How does a nanobody hold on to a surface that is part oil and part salt? The site in question, on a bacterial glutaredoxin domain-containing protein, mixed tyrosines and leucines with charged side chains across helix and strand. A binder had to cover the greasy parts without stranding polar groups away from water.

This was the target: MKKVEVYYATYCPYSIKALKMLDEKGIEYKSYAIDDDEDKLREKLGEYYKIEGKVTVPQIIVDNKRIGGYDDIKKLDEEGRFDEIFLG

And this was the starting nanobody: QVQLQESGGGLVQPGGSLRLSCAASGSIFSDSILGWYRQPPGKQREWVATINAIRVTQYADSVKGRFAISRDNAKNTVYLQMNDLKPEDTAVYYCNAEFGSGDSWGQGTQVTVSS

Co-folded model of the target and the binder:
Amino acid sequence: MKKVEVYYATYCPYSIKALKMLDEKGIEYKSYAIDDDEDKLREKLGEYYKIEGKVTVPQIIVDNKRIGGYDDIKKLDEEGRFDEIFLG
Amino acid sequence: QVQLQESGGGLVQPGGSLRLSCAASGSIFSDSILGWYRQPPGKQREWVATINAIRVTQYADSVKGRFAISRDNAKNTVYLQMNDLKPEDTAVYYCNAEFGSGDSWGQGTQVTVSS
Repeated sequence: MKKVEVYYATYCPYSIKALKMLDEKGIEYKSYAIDDDEDKLREKLGEYYKIEGKVTVPQIIVDNKRIGGYDDIKKLDEEGRFDEIFLG
Repeated sequence: QVQLQESGGGLVQPGGSLRLSCAASGSIFSDSILGWYRQPPGKQREWVATINAIRVTQYADSVKGRFAISRDNAKNTVYLQMNDLKPEDTAVYYCNAEFGSGDSWGQGTQVTVSS
């Protein structure tokens, strides 16, 4: 099983869309809401994953590799590559 | 491949404190999700706390405010500081390290809270 982590904000529509897509695909994941500590968590994400510029949510991580946000997993699905990345 | 060894368990009075340690062998500790689980007498193993690679922590409701998980990546060690211990915290405590395609478990350390 792939290790999947999602950082999200409860008010963010793209975060909610990403979580719903993972649920619909039957993907097990750990999720972390950043709402209560946004500045600190965005900084940690940027430092650890080497994100240049503004750190957005959601951030989807598979086996310690940053995949990106909602648009990135949507593109993977449209290309037929979602299962390769998330299920292996 | 990766071995985990817990230490720091023992007998303690209610209201007391213990610090559990879990030492790992292996090279990918810093990228792992680390956790503590416990198995009370006659019950199923239950989750206690986790800390991920960027040090986001999560706790079971029953231990929030009393327990603190931390990691020292230089020593390949995860800790569980347990304060204000209660008889219901009596259990064998296991550490867990979750890596990409698998995970590892320690052998467990007994914590007994009794007057």

Numbering ran sequentially along each chain, without an antibody scheme. Structures and outcomes alike were computed rather than measured, with each effect judged by comparing predicted interfaces. Every candidate carried mutations in the nanobody and was compared with the baseline, the best design up to that point.

With arginine in place of Ser30, in CDR1, the predicted complex appeared more stable than the starting one. Both residues only grazed the target's Tyr48, so direct contact did not explain the gain. Elsewhere, the binder's Ile54 picked up packing against the target's Lys44, while its Asp31 lost a backbone hydrogen bond to Asn64. This became the baseline.

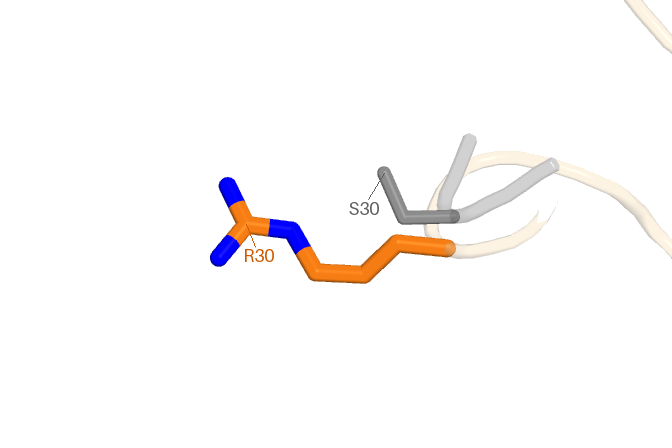
Arginine (orange) in place of Ser30 (gray), with no target residue near enough to draw in the blue used for the target in these close-ups. Here and below, any dashes link polar atoms that lie close in one sampled model; the text counts only contacts that most of the models share.

Once methionines replaced Arg30 and Ala53, histidine Gly100 and tyrosine Ser101, the modelled interaction weakened sharply. Ala53 had rested against the target's Tyr48, and methionine may have been too long there, but without a reliable pose no mutation could be singled out.

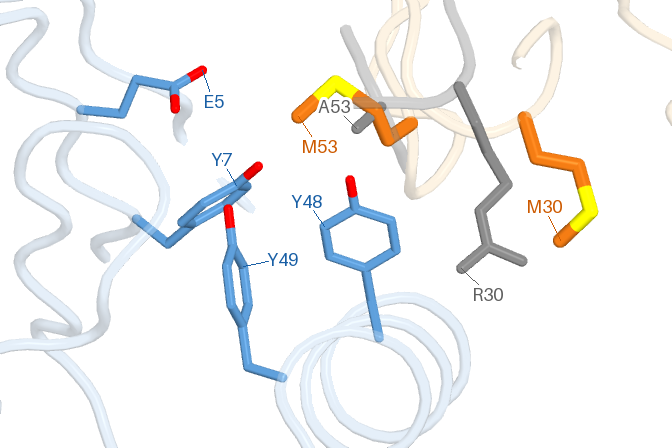
Methionines in place of Ala53 and Arg30, with the target's Glu5, Tyr7, Tyr48 and Tyr49.

Against the baseline, arginine in place of Gly100 likely tied on predicted binding. Glycine had skimmed the target's Lys3 and Asp63. Arginine packed against Asp63 without forming a salt bridge, and it was not kept.

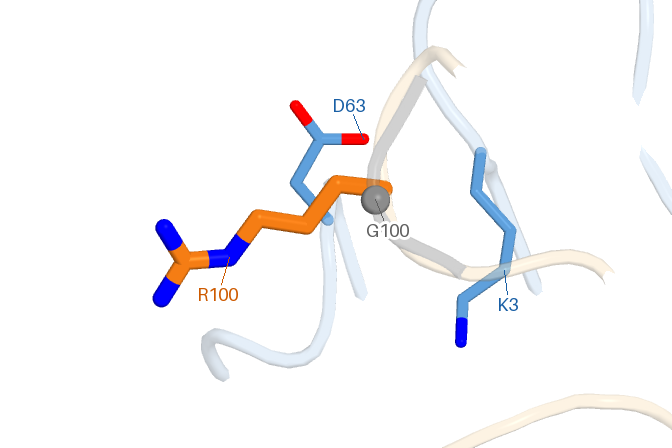
Arginine in place of Gly100, with the target's Lys3 and Asp63.

Our calculations indicated that proline in place of Asp31, methionine in place of Asn52, leucine in place of Ala53 and arginine in place of Gly100 strongly disfavored complex formation. No dependable pose emerged. Arg100 alone had been harmless, so suspicion fell on the others. In particular, methionine could not reproduce Asn52's hydrogen bonds to the target's Glu5, Tyr7 and Tyr32.

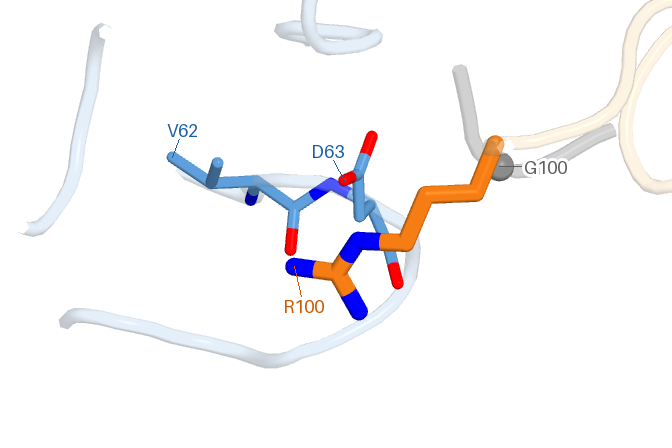
Arginine in place of Gly100, laid onto the earlier pose, with the target's Val62 and Asp63.

Carrying serine in place of Asp31, the modelled complex appeared less stable than the baseline. The backbone hydrogen bond to the target's Lys3 survived, but the hydrogen bond to Tyr48 and the packing against Asn64 disappeared. A carboxylate is a good acceptor for a tyrosine hydroxyl, and serine was probably too short to substitute.

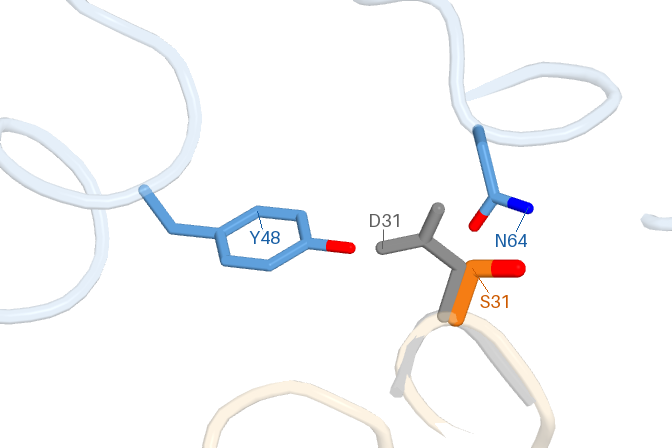
Serine in place of Asp31, with the target's Tyr48 and Asn64.

When asparagine replaced Asp31, proline Ile54, leucine Gln58 and valine Ser101, the predicted interaction became far weaker, and the pose uncertain. Ile54 had nestled among the target's Tyr7, Lys44, Leu45 and Tyr48. Proline may have distorted this part of CDR2, while leucine lacked the amide with which Gln58 had bonded to the backbone of the target's Ser31.

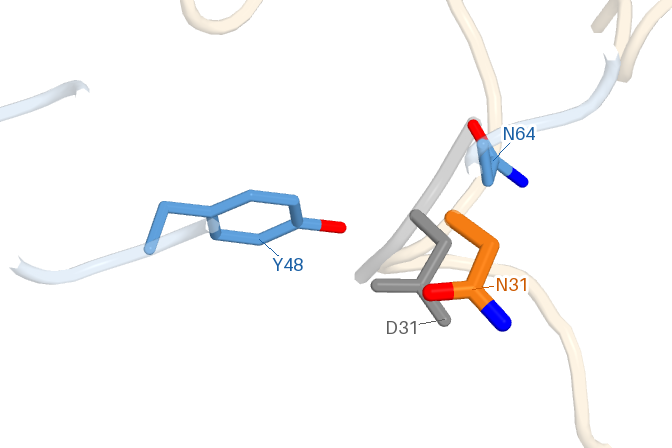
Asparagine in place of Asp31, laid onto the earlier pose, with the target's Tyr48 and Asn64.

The candidate with valine in place of Ile33, serine in place of Asn52, leucine in place of Glu98 and threonine in place of Ser101 likely lost heavily on predicted binding. It could not be placed with confidence. Shortening Asn52 and removing Glu98's salt bridge to the target's Lys30 were both plausible costs.

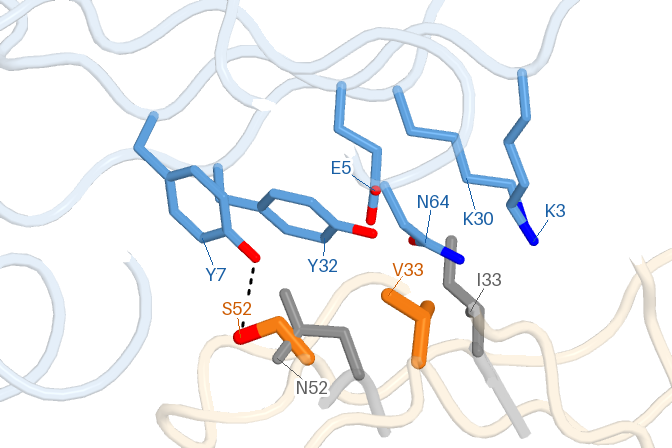
Serine in place of Asn52 and valine in place of Ile33, with target residues including Glu5, Tyr7, Lys30 and Tyr32.

By our calculations, leucines in place of Ile33, Ile54 and Phe99, with proline in place of Asn52, strongly disfavored the complex. Again the pose was unresolved. The leucines preserved hydrophobic character, but proline had no side-chain groups for Asn52's hydrogen bonds, making it one possible culprit.

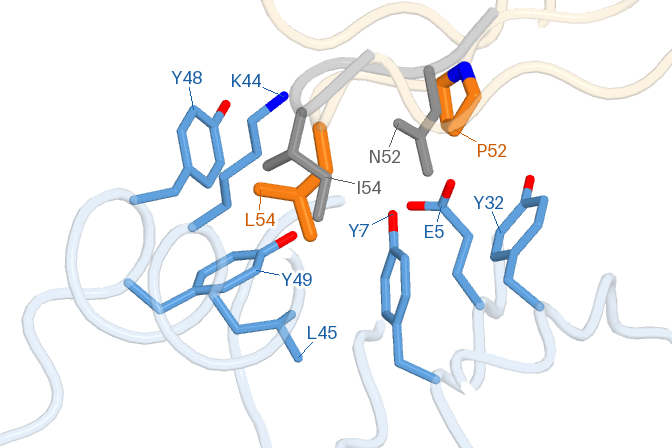
Leucine in place of Ile54 and proline in place of Asn52, with target residues including Tyr7, Tyr32, Leu45 and Tyr48.

With valine in place of Ala53, phenylalanine in place of Val56, methionine in place of Gln58 and tyrosine in place of Phe99, the predicted complex appeared more stable. Where valine had reached only the target's Tyr32, Phe56 also covered Ala33 and Leu41, a nonpolar patch suited to an aromatic ring. Val53 stayed against Tyr48, and Met58 gave up the bond to Ser31 but remained on Tyr32.

In CDR3, Tyr99 settled against the target's Asn64, the binder's Gly100 gained a backbone hydrogen bond to that residue, and its Asp103 formed a salt bridge with Lys3. Some contacts went, including Asn52's bond to the target's Glu5. Credit belonged to the set, which entered the baseline together.

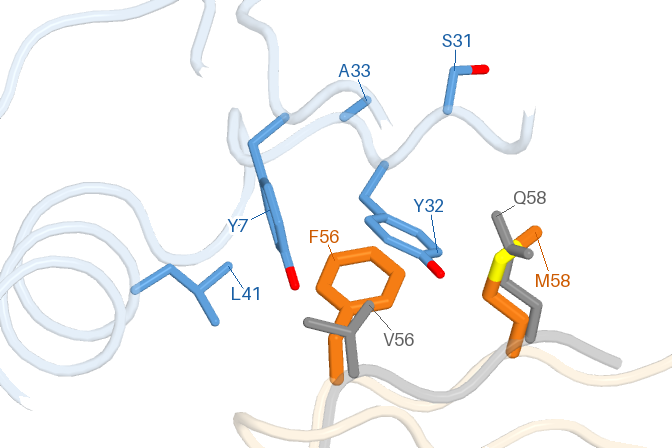
Phenylalanine in place of Val56 and methionine in place of Gln58, with target residues including Ser31, Tyr32, Ala33 and Leu41.

Once serine replaced Arg30, alanine Val53, valine Phe56 and leucine Tyr99, the computed interaction fell steeply. Valine no longer reached the target's Ala33 or Leu41, and Leu99 did not hold Asn64. The smaller side chains apparently covered too little, although this candidate also undid the earlier gain at position 30.

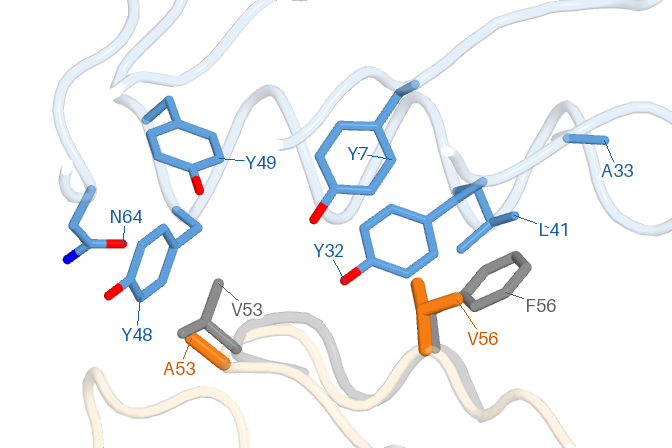
Valine in place of Phe56 and alanine in place of Val53, with target residues including Tyr32, Ala33, Leu41 and Tyr48.

Against the baseline, arginines in place of Val53 and Gly102, valine in place of Phe56 and phenylalanine in place of Tyr99 likely lost by a wide margin on predicted binding. Yet Arg53 formed a salt bridge with the target's Glu5 and hydrogen bonds to Tyr49 and Asn64. These may not have repaid the cost of burying a charge. Meanwhile Val56 missed the target's Ala33, and the binder's backbone bonds to Asn64 vanished.

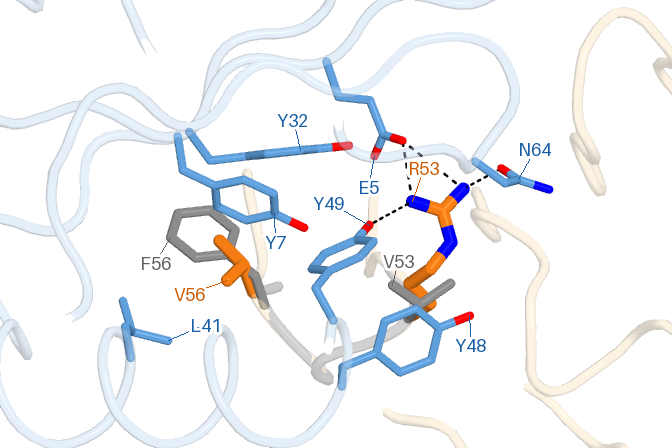
Arginine in place of Val53 and valine in place of Phe56, with target residues including Glu5, Tyr32, Tyr49 and Asn64.

The calculations suggested that histidine in place of Arg30, tyrosine in place of Phe56, proline in place of Glu98 and glutamine in place of Tyr99 strongly disfavored association. Proline removed the charge that had paired with the target's Lys30, and tyrosine added a hydroxyl to the ring that had lain on Leu41. Lacking a credible pose, we could not apportion the damage.

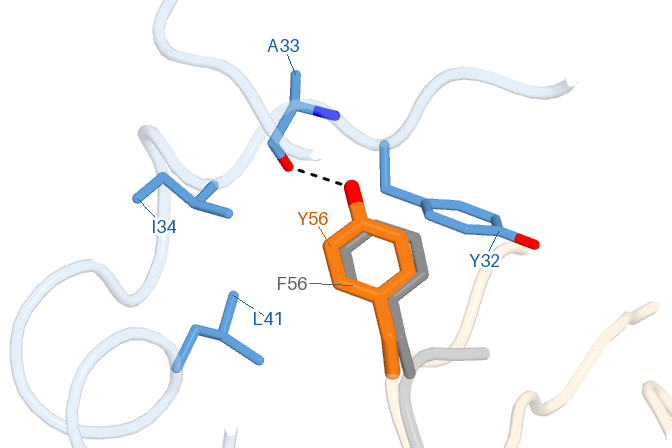
Tyrosine in place of Phe56, with the target's Tyr32, Ala33, Ile34 and Leu41.

Carrying lysine in place of Ile33, the modelled complex appeared less stable. Isoleucine had packed against the target's Glu5 and Lys30, whereas lysine brought a positive charge close to Lys30. Repulsion probably drove the accompanying shift in pose, which also left the binder's Arg55 near the target's Lys44 and cost packing on Tyr32.

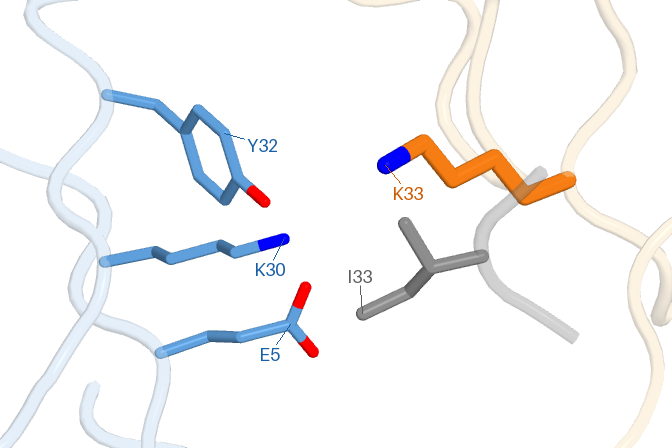
Lysine in place of Ile33, with the target's Glu5, Lys30 and Tyr32.

Once tyrosine replaced Asp31, the predicted interaction weakened greatly. The ring only brushed the target's Tyr48 and Asn64, the hydrogen bonds to them were gone, and CDR3 lost contacts with Asn64 and Lys3. Smaller and larger replacements had now each broken the bond to Tyr48, suggesting that aspartate's reach and chemistry suited this spot.

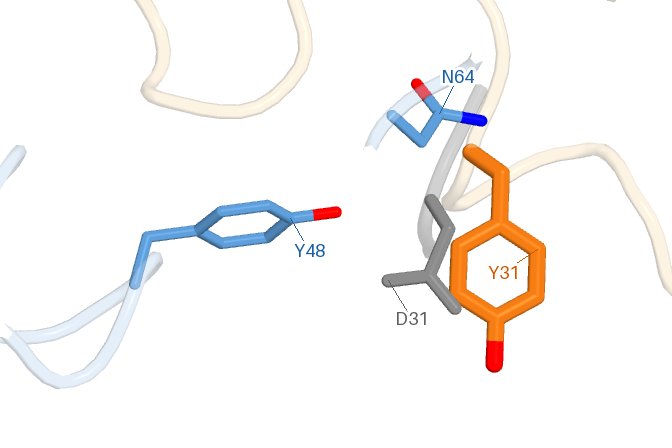
Tyrosine in place of Asp31, with the target's Tyr48 and Asn64.

The candidate with valine in place of Ile54, glutamate in place of Arg55, arginine in place of Gly102 and histidine in place of Asp103 likely won on predicted binding. The pose shifted, and Val54 kept isoleucine's partners while adding the target's Tyr49. Arg55 had made no lasting contact, but Glu55 packed against the target's Lys44 and formed a salt bridge with it. Arg102 and His103 found no stable partner, and the bridge to Lys3 was lost. A better fit against the helix plausibly outweighed that loss, though no mutation was isolated. All four joined the baseline.

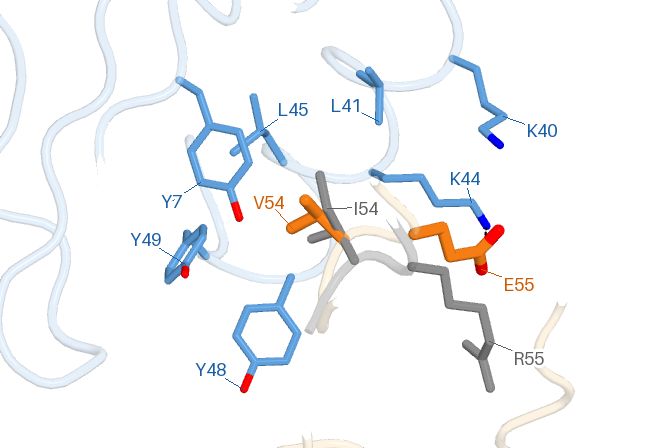
Valine in place of Ile54 and glutamate in place of Arg55, with target residues including Tyr7, Lys44, Leu45, Tyr48 and Tyr49.

Our calculations indicated that glutamate in place of Ile33, leucine in place of Val54, glutamine in place of Glu55 and serine in place of Phe56 strongly disfavored the complex. Ile33 had by now drifted out of contact. Glu33 paired with the target's Lys3 and Lys30 but sat near the like-charged Glu5. In CDR2, Leu54 gained a backbone bond to Lys44 but lost Tyr49, Gln55 let go of Lys44, and Ser56 missed Leu41. The new salt bridges apparently could not compensate.

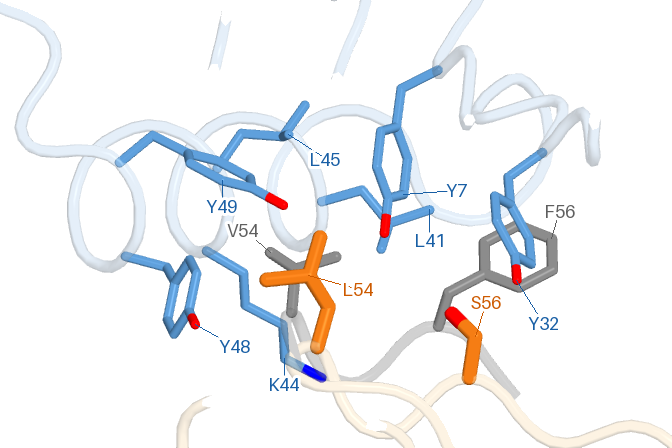
Leucine in place of Val54 and serine in place of Phe56, with target residues including Tyr32, Leu41, Lys44 and Tyr49.

With threonine in place of Ile28, the predicted complex appeared about as stable as the baseline. Neither side chain engaged the target consistently, and isoleucine stayed.

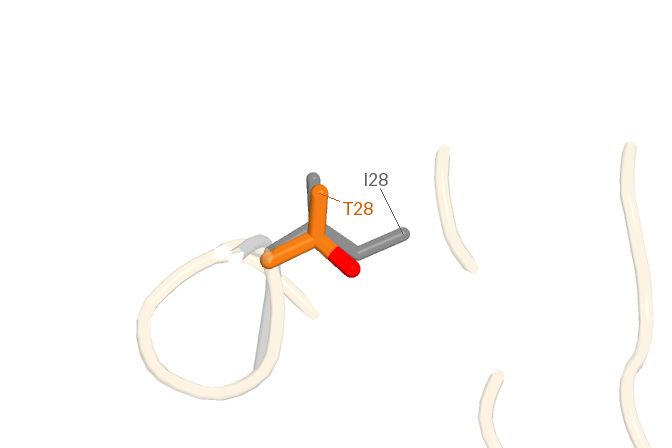
Threonine in place of Ile28, with no target residue near enough to draw.

The best design overall therefore carried Arg30, Val53, Val54, Glu55, Phe56, Met58, Tyr99, Arg102 and His103. It was predicted to bind far better than the start, with moderate confidence in its interface.

Its sequence was: QVQLQESGGGLVQPGGSLRLSCAASGSIFRDSILGWYRQPPGKQREWVATINVVEFTMYADSVKGRFAISRDNAKNTVYLQMNDLKPEDTAVYYCNAEYGSRHSWGQGTQVTVSS

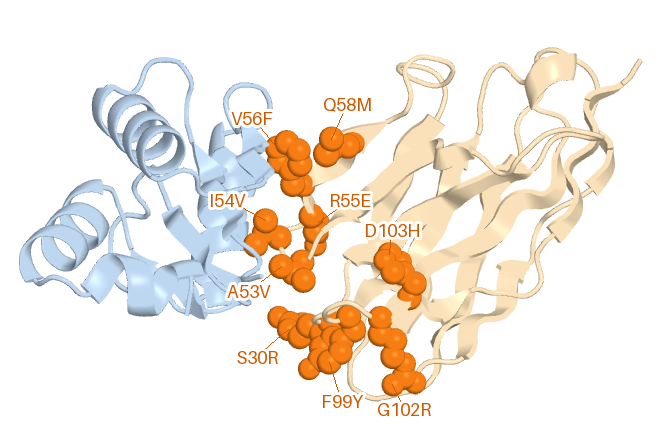
The final complex, with the target pale blue, the binder pale orange, and side chains that differ from the start as orange spheres.

So what did this target want? The predictions favored an interface carried mainly by CDR2. That meant compact hydrophobic side chains at 53, against the target's Tyr48, and at 54, among Tyr7, Lys44, Leu45, Tyr48 and Tyr49. It meant an acid at 55 facing Lys44, and phenylalanine at 56 across Tyr32 and Leu41, although all these preferences rested on combined mutations. Around that core, they favored asparagine at 52 to hydrogen-bond with the target's Tyr7, aspartate at 31 to bond with Tyr48, and arginine at 30, which ended up packed against that same tyrosine.

The clearest things to avoid were giving up the binder's Asp31 and putting a positive charge at 33, beside the target's Lys30. More tentatively, the predictions argued against shrinking Phe56, replacing Asn52, putting proline in the contact loops, and trading hydrophobic packing for extra salt bridges.